# Reading an antibody interface on a GIY-YIG domain protein

A tryptophan sits on a helix of our target, a bacterial GIY-YIG domain-containing protein, with lysines and arginines nearby. Our binder is an antibody Fv. Every structure here, and every gain, loss or tie, is computed rather than measured.

Target: MTDRWYLYLVRTASGNLYTGITTDVERRFAEHQAGAPKGARSLRGKGPLTLVFQTTAGDRSRALKLEWQLKRWPKARKEALINGEFSLPDGA

Starting binder: VH: EVQLQESGAELVRPGTSVKMSCKAAGYTFTEYPTGWVKQRPGHGLEWIGDILPLAGAANYNEKFKGKATLTADTSSSTAYMQLSSLTSEDSALYYCARLDPGDDDTFDYWGQGTLVTVSA VL: DIVMTQSPASLSASVGETVTITCRASENNGLDVTWYQQKQGKSPQLLVYNTADLEEGVPSRFSGSGSGTQFSLKINSLQPEDFGSYYCQHSLYGRLTFGTGTKLEIK

Structure prediction before any mutation:
Amino acid sequence: MTDRWYLYLVRTASGNLYTGITTDVERRFAEHQAGAPKGARSLRGKGPLTLVFQTTAGDRSRALKLEWQLKRWPKARKEALINGEFSLPDGA
Amino acid sequence: EVQLQESGAELVRPGTSVKMSCKAAGYTFTEYPTGWVKQRPGHGLEWIGDILPLAGAANYNEKFKGKATLTADTSSSTAYMQLSSLTSEDSALYYCARLDPGDDDTFDYWGQGTLVTVSA
Amino acid sequence: DIVMTQSPASLSASVGETVTITCRASENNGLDVTWYQQKQGKSPQLLVYNTADLEEGVPSRFSGSGSGTQFSLKINSLQPEDFGSYYCQHSLYGRLTFGTGTKLEIK
């Protein structure tokens, strides 16, 4: 049985959005808040951090593809997703 | 240890194509984007694009769309870049590089470069 | 898209001096910058990420700073091995742009 993966968005103090995937959003977000060594390099020192979105992403392969796609989205499109203006395809 | 080994220098004619390779070792190739960077004297470094092997799709600098084609072979852990319709402007050193495991916007490991010389 | 302009384009300095290289973004998007060092005949190497964080193994005489549109790389007590070219880089939603480059020569 493959682990279930999640896609999530984190907002930095400056308002920028970070896209990530994980099998455990609560644990991963806590790692980002704690910083080095486990938090993402791009998020270190960018607090306070806010978890603003999460959704199921399927298996690891699907999650990696979603992360790749969303990292290339303009901020306005990510904001629309956060506000519930649309849902990710096949995200349920 | 993470290693990126690029293919050897190419001397090619204008109007032809060239395909270069970047073999990855020491990490899970399919899970990290591989990027490509052009360096010419007087032009510094230019990002060409990157590819995530699992996604099967590349992300290109608009300047290089139609010039460069990025592919990856997961079975051999090798990324490829093909340059088409070569001109003297394509003479350059081309690097492959891995995007950082915690931040795919930073190139943490680089190959040694493939020199392409386009000569009549 | 964003243009990253470095100054100076070239710089000569003596061992032991302190030098500062600047990188200016054409827009303020809340960006961080990355710095790479490229020694003659070698591949670029990651030096600083996230504007101010040193990559593992980078000497503490290097420091990065800045915000908005103005970013700097400072080298205290310049050493002979610091000779080479320096590039800043930013990324905005998957688009990467390198700075114009600064060549540092030791007198």
């Amino acid at each position: 049985m493959t682990d279930r993966w999640y896609l999530y968005l984190v907002r930095t103090a400056s308002g920028n959005l970070y896209t990530g995937i994980t099998t455990d959003v609560e644990r991963r977000f806590a790692e980002h808040q704690a910083g080095a060594p486990k938090g993402a390099r791009s998020l270190r020192g960018k607090g306070p951090l806010t978890l603003v979105f999460q959704t199921t992403a399927g298996d690891r392969s699907r999650a990696l593809k979603l992360e790749w796609q969303l990292k290339r989205w303009p901020k306005a499109r990510k904001e629309a997703l956060i506000n519930g203006e649309f849902s990710l395809p096949d995200g349920a | 240890e993470v290693q990126l080994q690029e293919s050897g220098a190419e001397l090619v004619r204008p109007g032809t194509s060239v395909k270069m390779s970047c073999k990855a070792a020491g990490y899970t190739f399919t899970e990290y984007p591989t990027g490509w960077v052009k360096q010419r004297p007087g032009h510094g470094l230019e990002w060409i694009g990157d590819i995530l092997p699992l996604a099967g799709a590349a992300n290109y600098n608009e300047k290089f769309k139609g010039k460069a084609t990025l592919t990856a072979d997961t079975s051999s852990s090798t990324a490829y870049m093909q340059l088409s319709s070569l001109t003297s402007e394509d003479s350059a050193l081309y690097y492959c590089a891995r995007l950082d495991p915690g931040d795919d916007d930073t190139f943490d490991y680089w190959g040694q470069g493939t020199l392409v010389t386009v000569s009549a | 898209d964003i243009v990253m302009t470095q100054s100076p384009a070239s710089l000569s300095a003596s061992v032991g001096e302190t030098v500062t290289i600047t990188c200016r973004a054409s827009e303020n998007n809340g960006l961080d910058v990355t710095w790479y060092q490229q020694k003659q005949g070698k591949s670029p190497q990651l030096l600083v990420y996230n504007t101010a964080d040193l990559e593992e193994g980078v000497p503490s005489r290097f420091s990065g700073s800045g915000s908005g549109t103005q970013f700097s790389l400072k080298i205290n007590s310049l050493q002979p091995e610091d000779f080479g070219s320096y590039y800043c880089q930013h990324s905005l939603y998957g688009r990467l742009t390198f700075g114009t480059g600064t060549k540092l020569e030791i007198k």

Numbering runs sequentially along each chain. The tryptophan, target W68, initially meets heavy-chain P33, L52, A55 and N59. Each trial is compared with the reference, the best design so far.

## Light-chain Y to L at position 93

Problem: Would this CDR-L3 mutation hurt the binder's grip?

Solution: Yes, it is predicted to weaken binding. The tyrosine rests against target W73, P74 and K75, whereas leucine only grazes that area, probably losing packing with nothing in return.

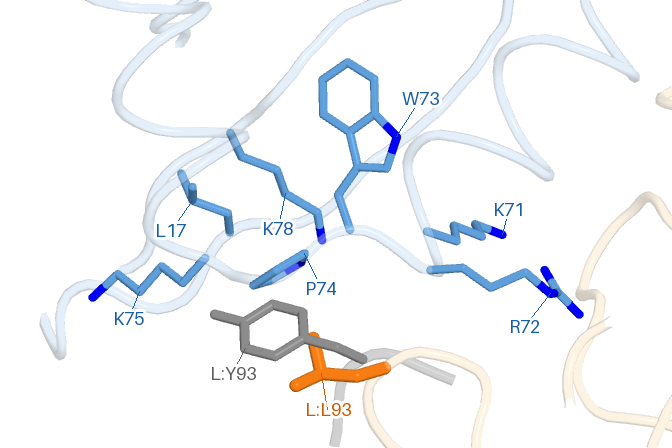
Light-chain Y to L at position 93 near target W73, P74 and K75, with the old side chain gray, the new one orange and target residues blue. Here and below, any dashes link polar atoms that lie close in one sampled model; some don't hold up in repeat predictions, and the text doesn't count them.

## Light-chain E to D at position 55

Problem: Does this CDR-L2 variant bind less or more avidly than the reference?

Solution: About equally avidly, in the model. Glutamate forms a salt bridge with target R41, while the shorter aspartate makes no lasting contact. That bridge seems dispensable.

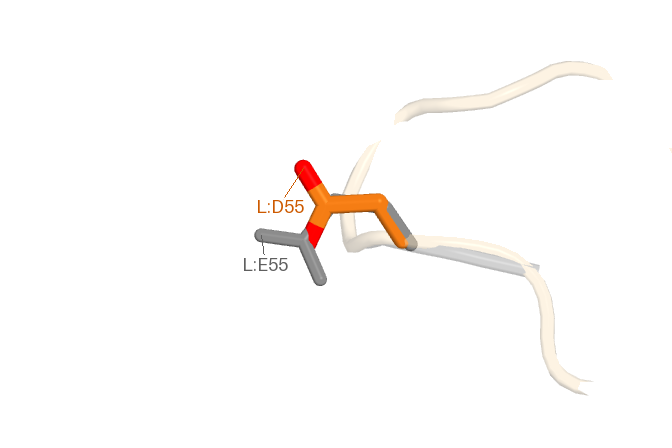
Light-chain E to D at position 55, with the old binder laid onto the new pose and no target residue near enough to draw.

## Light-chain E to Y at position 55

Problem: Which better describes this variant, a stronger binder or a weaker one?

Solution: Neither; predicted binding is about the same. Tyrosine also gives up the bridge to target R41 without finding another partner, so even the charge appears optional. We keep glutamate.

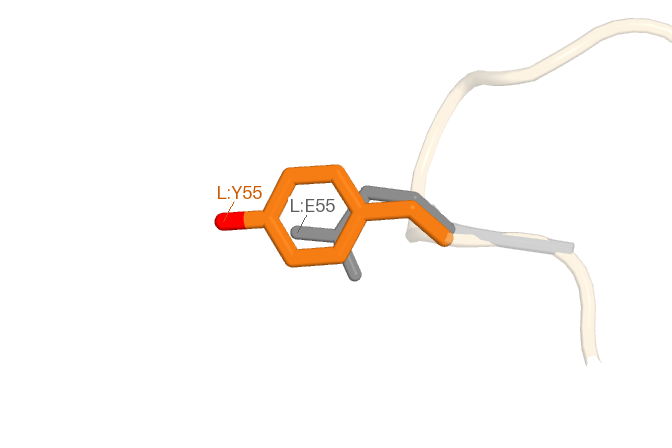
Light-chain E to Y at position 55, with the old binder laid onto the new pose and no target residue near enough to draw.

## Heavy-chain E to T at position 31 and D to Y at position 50

Problem: Would these CDR-H1 and CDR-H2 mutations disrupt binding?

Solution: Yes, modelled binding is weaker. They remove salt bridges to target R60 and R72, respectively, and the variant has no reliable pose. Lost charge pairing is a plausible cause, but we cannot apportion it.

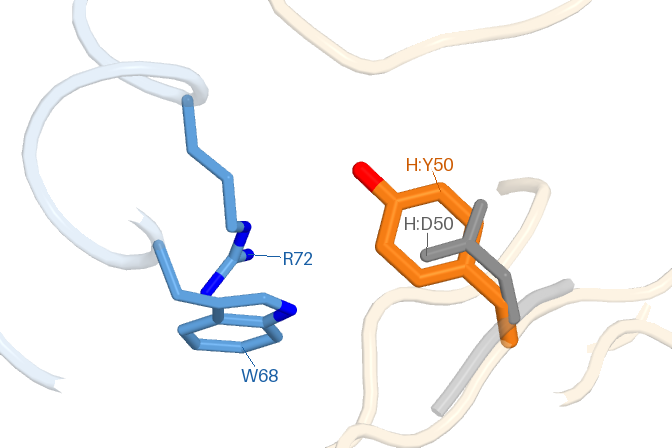
Heavy-chain D to Y at position 50, with target W68 and R72.

## Heavy-chain A to V at position 57 and light-chain Y to F at position 93

Problem: Is a colleague right that this variant binds more poorly?

Solution: Yes, far more poorly, by prediction. The CDR-H2 alanine just brushes target W68, and the tyrosine lies against target W73, P74 and K75. One mutation adds bulk and the other removes a hydroxyl, but with the pose uncertain, contacts cannot explain the loss.

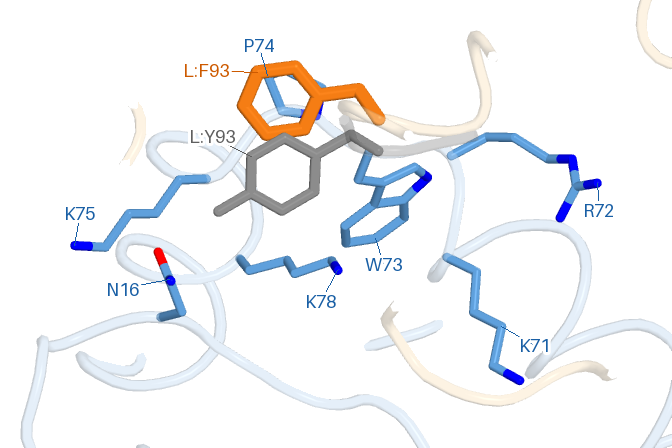
Light-chain Y to F at position 93 near target W73, P74 and K75, with the variant laid onto the earlier design's pose.

## Heavy-chain E to Q at position 31 and light-chain Y to I at position 93

Problem: Would this pair loosen the grip?

Solution: Yes, predicted binding falls sharply. Glutamine lacks the charge that pairs with target R60, and isoleucine replaces the ring against target W73, P74 and K75. No dependable pose emerges, and either mutation could be responsible.

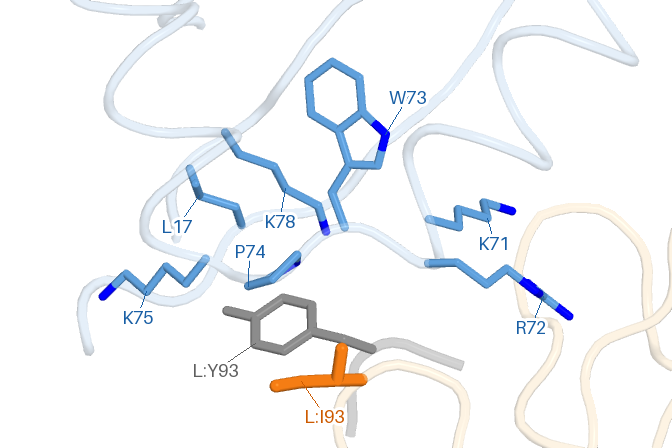
Light-chain Y to I at position 93, with target W73, P74 and K75.

## Light-chain G to P at position 94

Problem: Does this CDR-L3 variant bind less or more avidly?

Solution: Less avidly, we predict. Glycine skims target K71 and R72; proline holds no steady contact. Heavy-chain D103 gains a salt bridge to target R41, and light-chain Y93 packing against target R72, so contacts leave the loss unexplained. Proline may constrain the loop unfavorably.

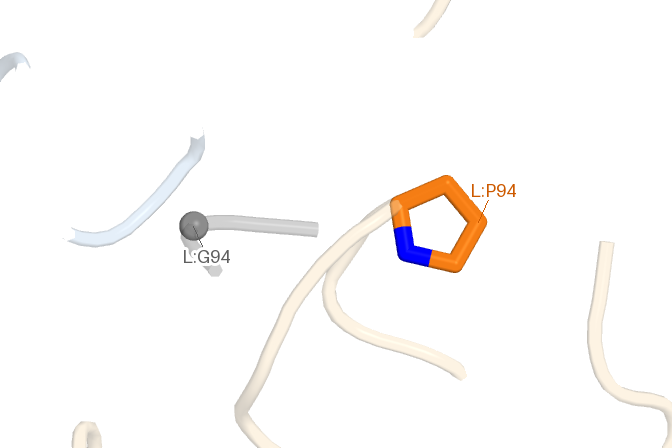
Light-chain G to P at position 94, with the old binder laid onto the new pose and no target residue near enough to draw.

## Light-chain G to D at position 30

Problem: Is this CDR-L1 variant a stronger binder or a weaker one?

Solution: A stronger one, as modelled. Glycine offers a backbone hydrogen bond to target N16. Aspartate instead hydrogen-bonds to target S14 and nestles against S14 and K46, where an acid plausibly suits the hydroxyl and positive charge. Light-chain Y93 also gains a hydrogen bond to the target L17 backbone. This becomes the reference.

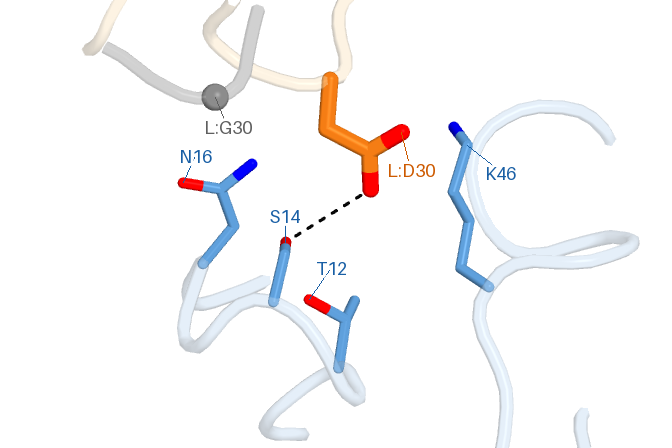
Light-chain G to D at position 30, with target S14, N16 and K46.

## Heavy-chain D to F at position 105

Problem: Would this CDR-H3 mutation disrupt binding?

Solution: Yes, severely, in the prediction. Aspartate has no stable contact here, while phenylalanine presses against target K71 and R72. However, heavy-chain A55 loses its packing against target W68, and heavy-chain D103 against target A40. The ring may displace its neighbors while removing an acid from positive surroundings.

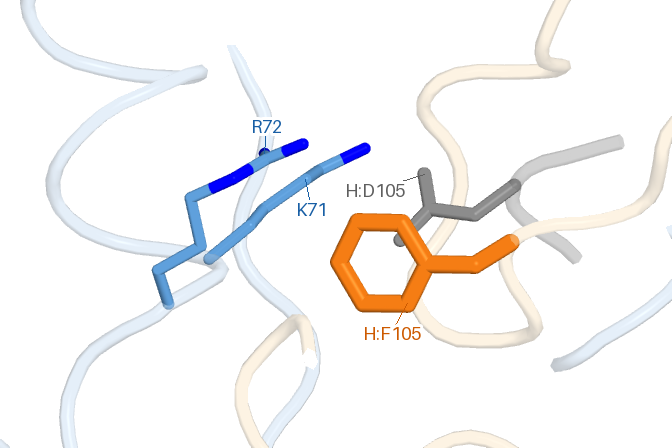
Heavy-chain D to F at position 105, with target K71 and R72.

## Heavy-chain L to F at position 52 and P to F at position 101

Problem: Is it true that this variant binds more poorly?

Solution: No, it is expected to bind more strongly. In CDR-H2, F52 reaches target L64 as well as the W68 that leucine touches. In CDR-H3, F101 keeps the backbone hydrogen bond to target K71 and adds packing against E67 and W68. Heavy-chain D103 gains a hydrogen bond to target S42, though light-chain Y93 loses some contacts. The rings probably cover the tryptophan's surroundings better, but we cannot divide the credit. Both join the reference.

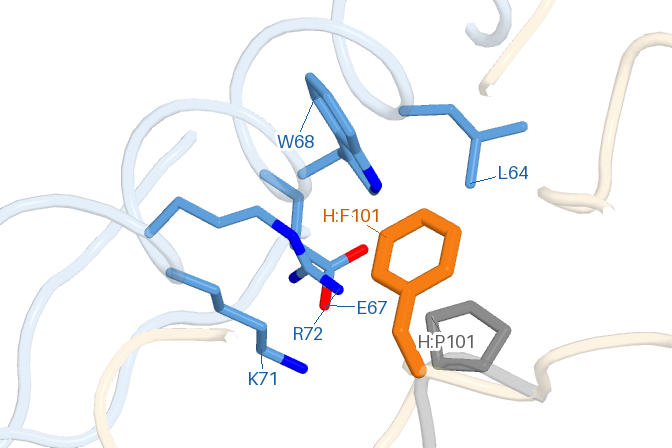
Heavy-chain P to F at position 101, with target L64, E67, W68 and K71.

## Light-chain Y to D at position 93

Problem: Would this mutation hurt the grip?

Solution: No, it is predicted to improve it. Tyrosine now rests on target P74 and K75. Aspartate fits against target W73 and P74 and forms a salt bridge with K78, apparently supplying a charge pairing that leucine cannot. We carry it forward.

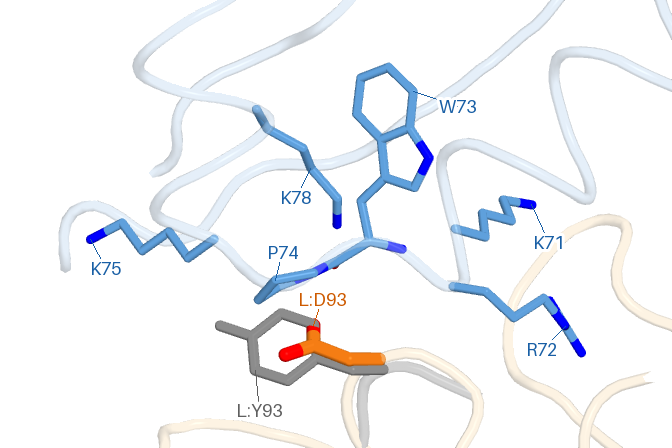
Light-chain Y to D at position 93, with target W73, P74, K75 and K78.

## Heavy-chain D to L at position 50 and D to N at position 105

Problem: Does this variant bind less or more avidly?

Solution: Much less avidly, by calculation. In the current reference, D50 hydrogen-bonds to target W68 and D105 forms a salt bridge with target R72. Leucine cannot make that side-chain hydrogen bond and asparagine has no charge. Either might matter, but the variant's pose is too uncertain to tell.

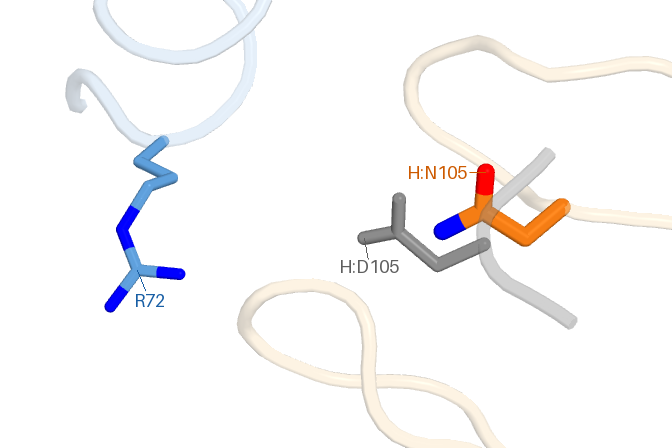
Heavy-chain D to N at position 105, with target R72.

## Heavy-chain D to W at position 103

Problem: Is this CDR-H3 variant a stronger binder or a weaker one?

Solution: A weaker one, in the model. Aspartate hydrogen-bonds to the backbone of target R41 and S42 and to the S42 side chain. Tryptophan instead leans on target Y18, H32 and A40, which seems poor compensation for that polar network.

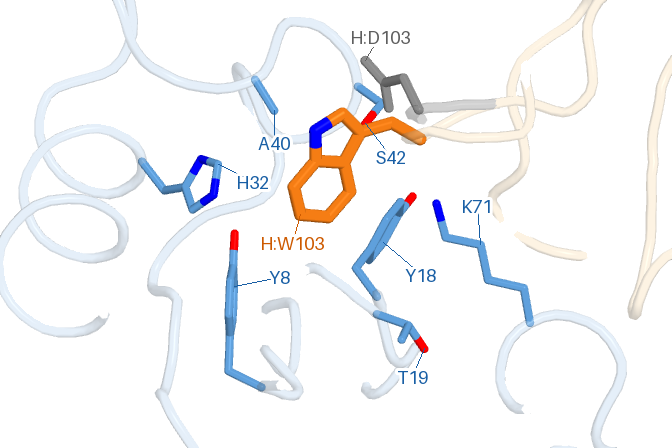
Heavy-chain D to W at position 103, with target Y18, H32, A40 and S42.

## Heavy-chain F to W at position 52

Problem: Would this mutation disrupt binding?

Solution: Yes, the predicted loss is large. Phenylalanine spans target L64 and W68; tryptophan retains only W68. Heavy-chain L54, A55 and F101 also lose packing, although heavy-chain D50 regains its bridge to target R72. The larger ring probably crowds this patch.

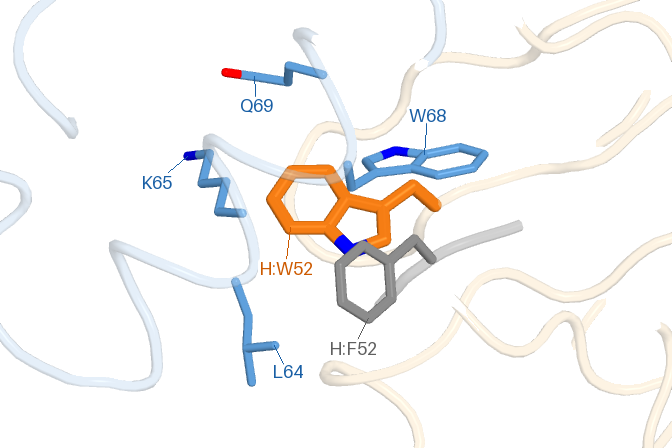
Heavy-chain F to W at position 52, with target L64 and W68.

## Heavy-chain F to S at position 101

Problem: Is our colleague right to expect poorer binding here?

Solution: Yes, computed binding is far poorer. Serine preserves the backbone hydrogen bond to target K71 but not the packing against E67 and W68, and heavy-chain D103 loses hold of target S42. The ring likely both covers the helix and steadies CDR-H3.

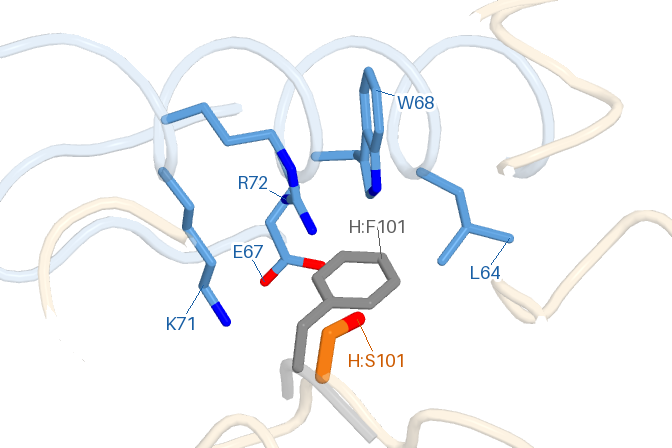
Heavy-chain F to S at position 101, with target E67, W68 and K71.

## Light-chain D to L at position 53

Problem: Would this CDR-L2 mutation hurt the grip?

Solution: No, predicted binding holds about steady. Leucine keeps aspartate's packing against target R41 without its salt bridge, and light-chain D32 loses its bridge to target K46. Neither loss appears costly here. The reference stands.

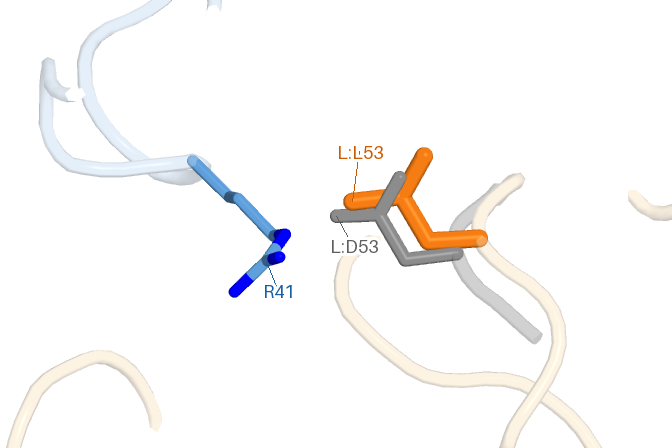
Light-chain D to L at position 53, with target R41.

## What this target wants

The best design adds light-chain D30 and D93 and heavy-chain F52 and F101 to the start. It is predicted to bind far better, with a confidently modelled interface.

Final binder: VH: EVQLQESGAELVRPGTSVKMSCKAAGYTFTEYPTGWVKQRPGHGLEWIGDIFPLAGAANYNEKFKGKATLTADTSSSTAYMQLSSLTSEDSALYYCARLDFGDDDTFDYWGQGTLVTVSA VL: DIVMTQSPASLSASVGETVTITCRASENNDLDVTWYQQKQGKSPQLLVYNTADLEEGVPSRFSGSGSGTQFSLKINSLQPEDFGSYYCQHSLDGRLTFGTGTKLEIK

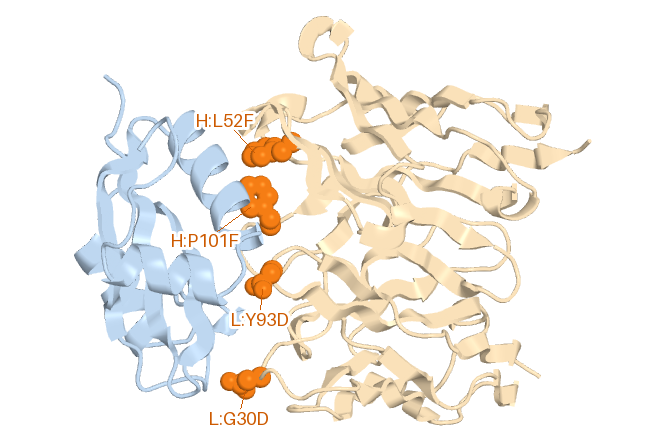
The final complex, with the target pale blue, the binder pale orange and side chains that differ from the start as orange spheres.

The predictions favor phenylalanines at heavy-chain 52 and 101, covering target L64, E67 and W68, with heavy-chain L54, A55, A57 and N59 completing the packing on that helix. Around this core they favor aspartates: light-chain D30 at target S14 and K46, light-chain D93 at target K78, heavy-chain D103 at target R41 and S42, and heavy-chain D105 at target R72. Heavy-chain E31 and D50, facing target R60 and W68, seem worth keeping, though neither is tested alone. Charge at light-chain 53 or 55 appears optional.

The predictions disfavor tryptophan at heavy-chain 52, serine at 101 and large aromatics at 103 or 105, along with leucine at light-chain 93 and proline at light-chain 94.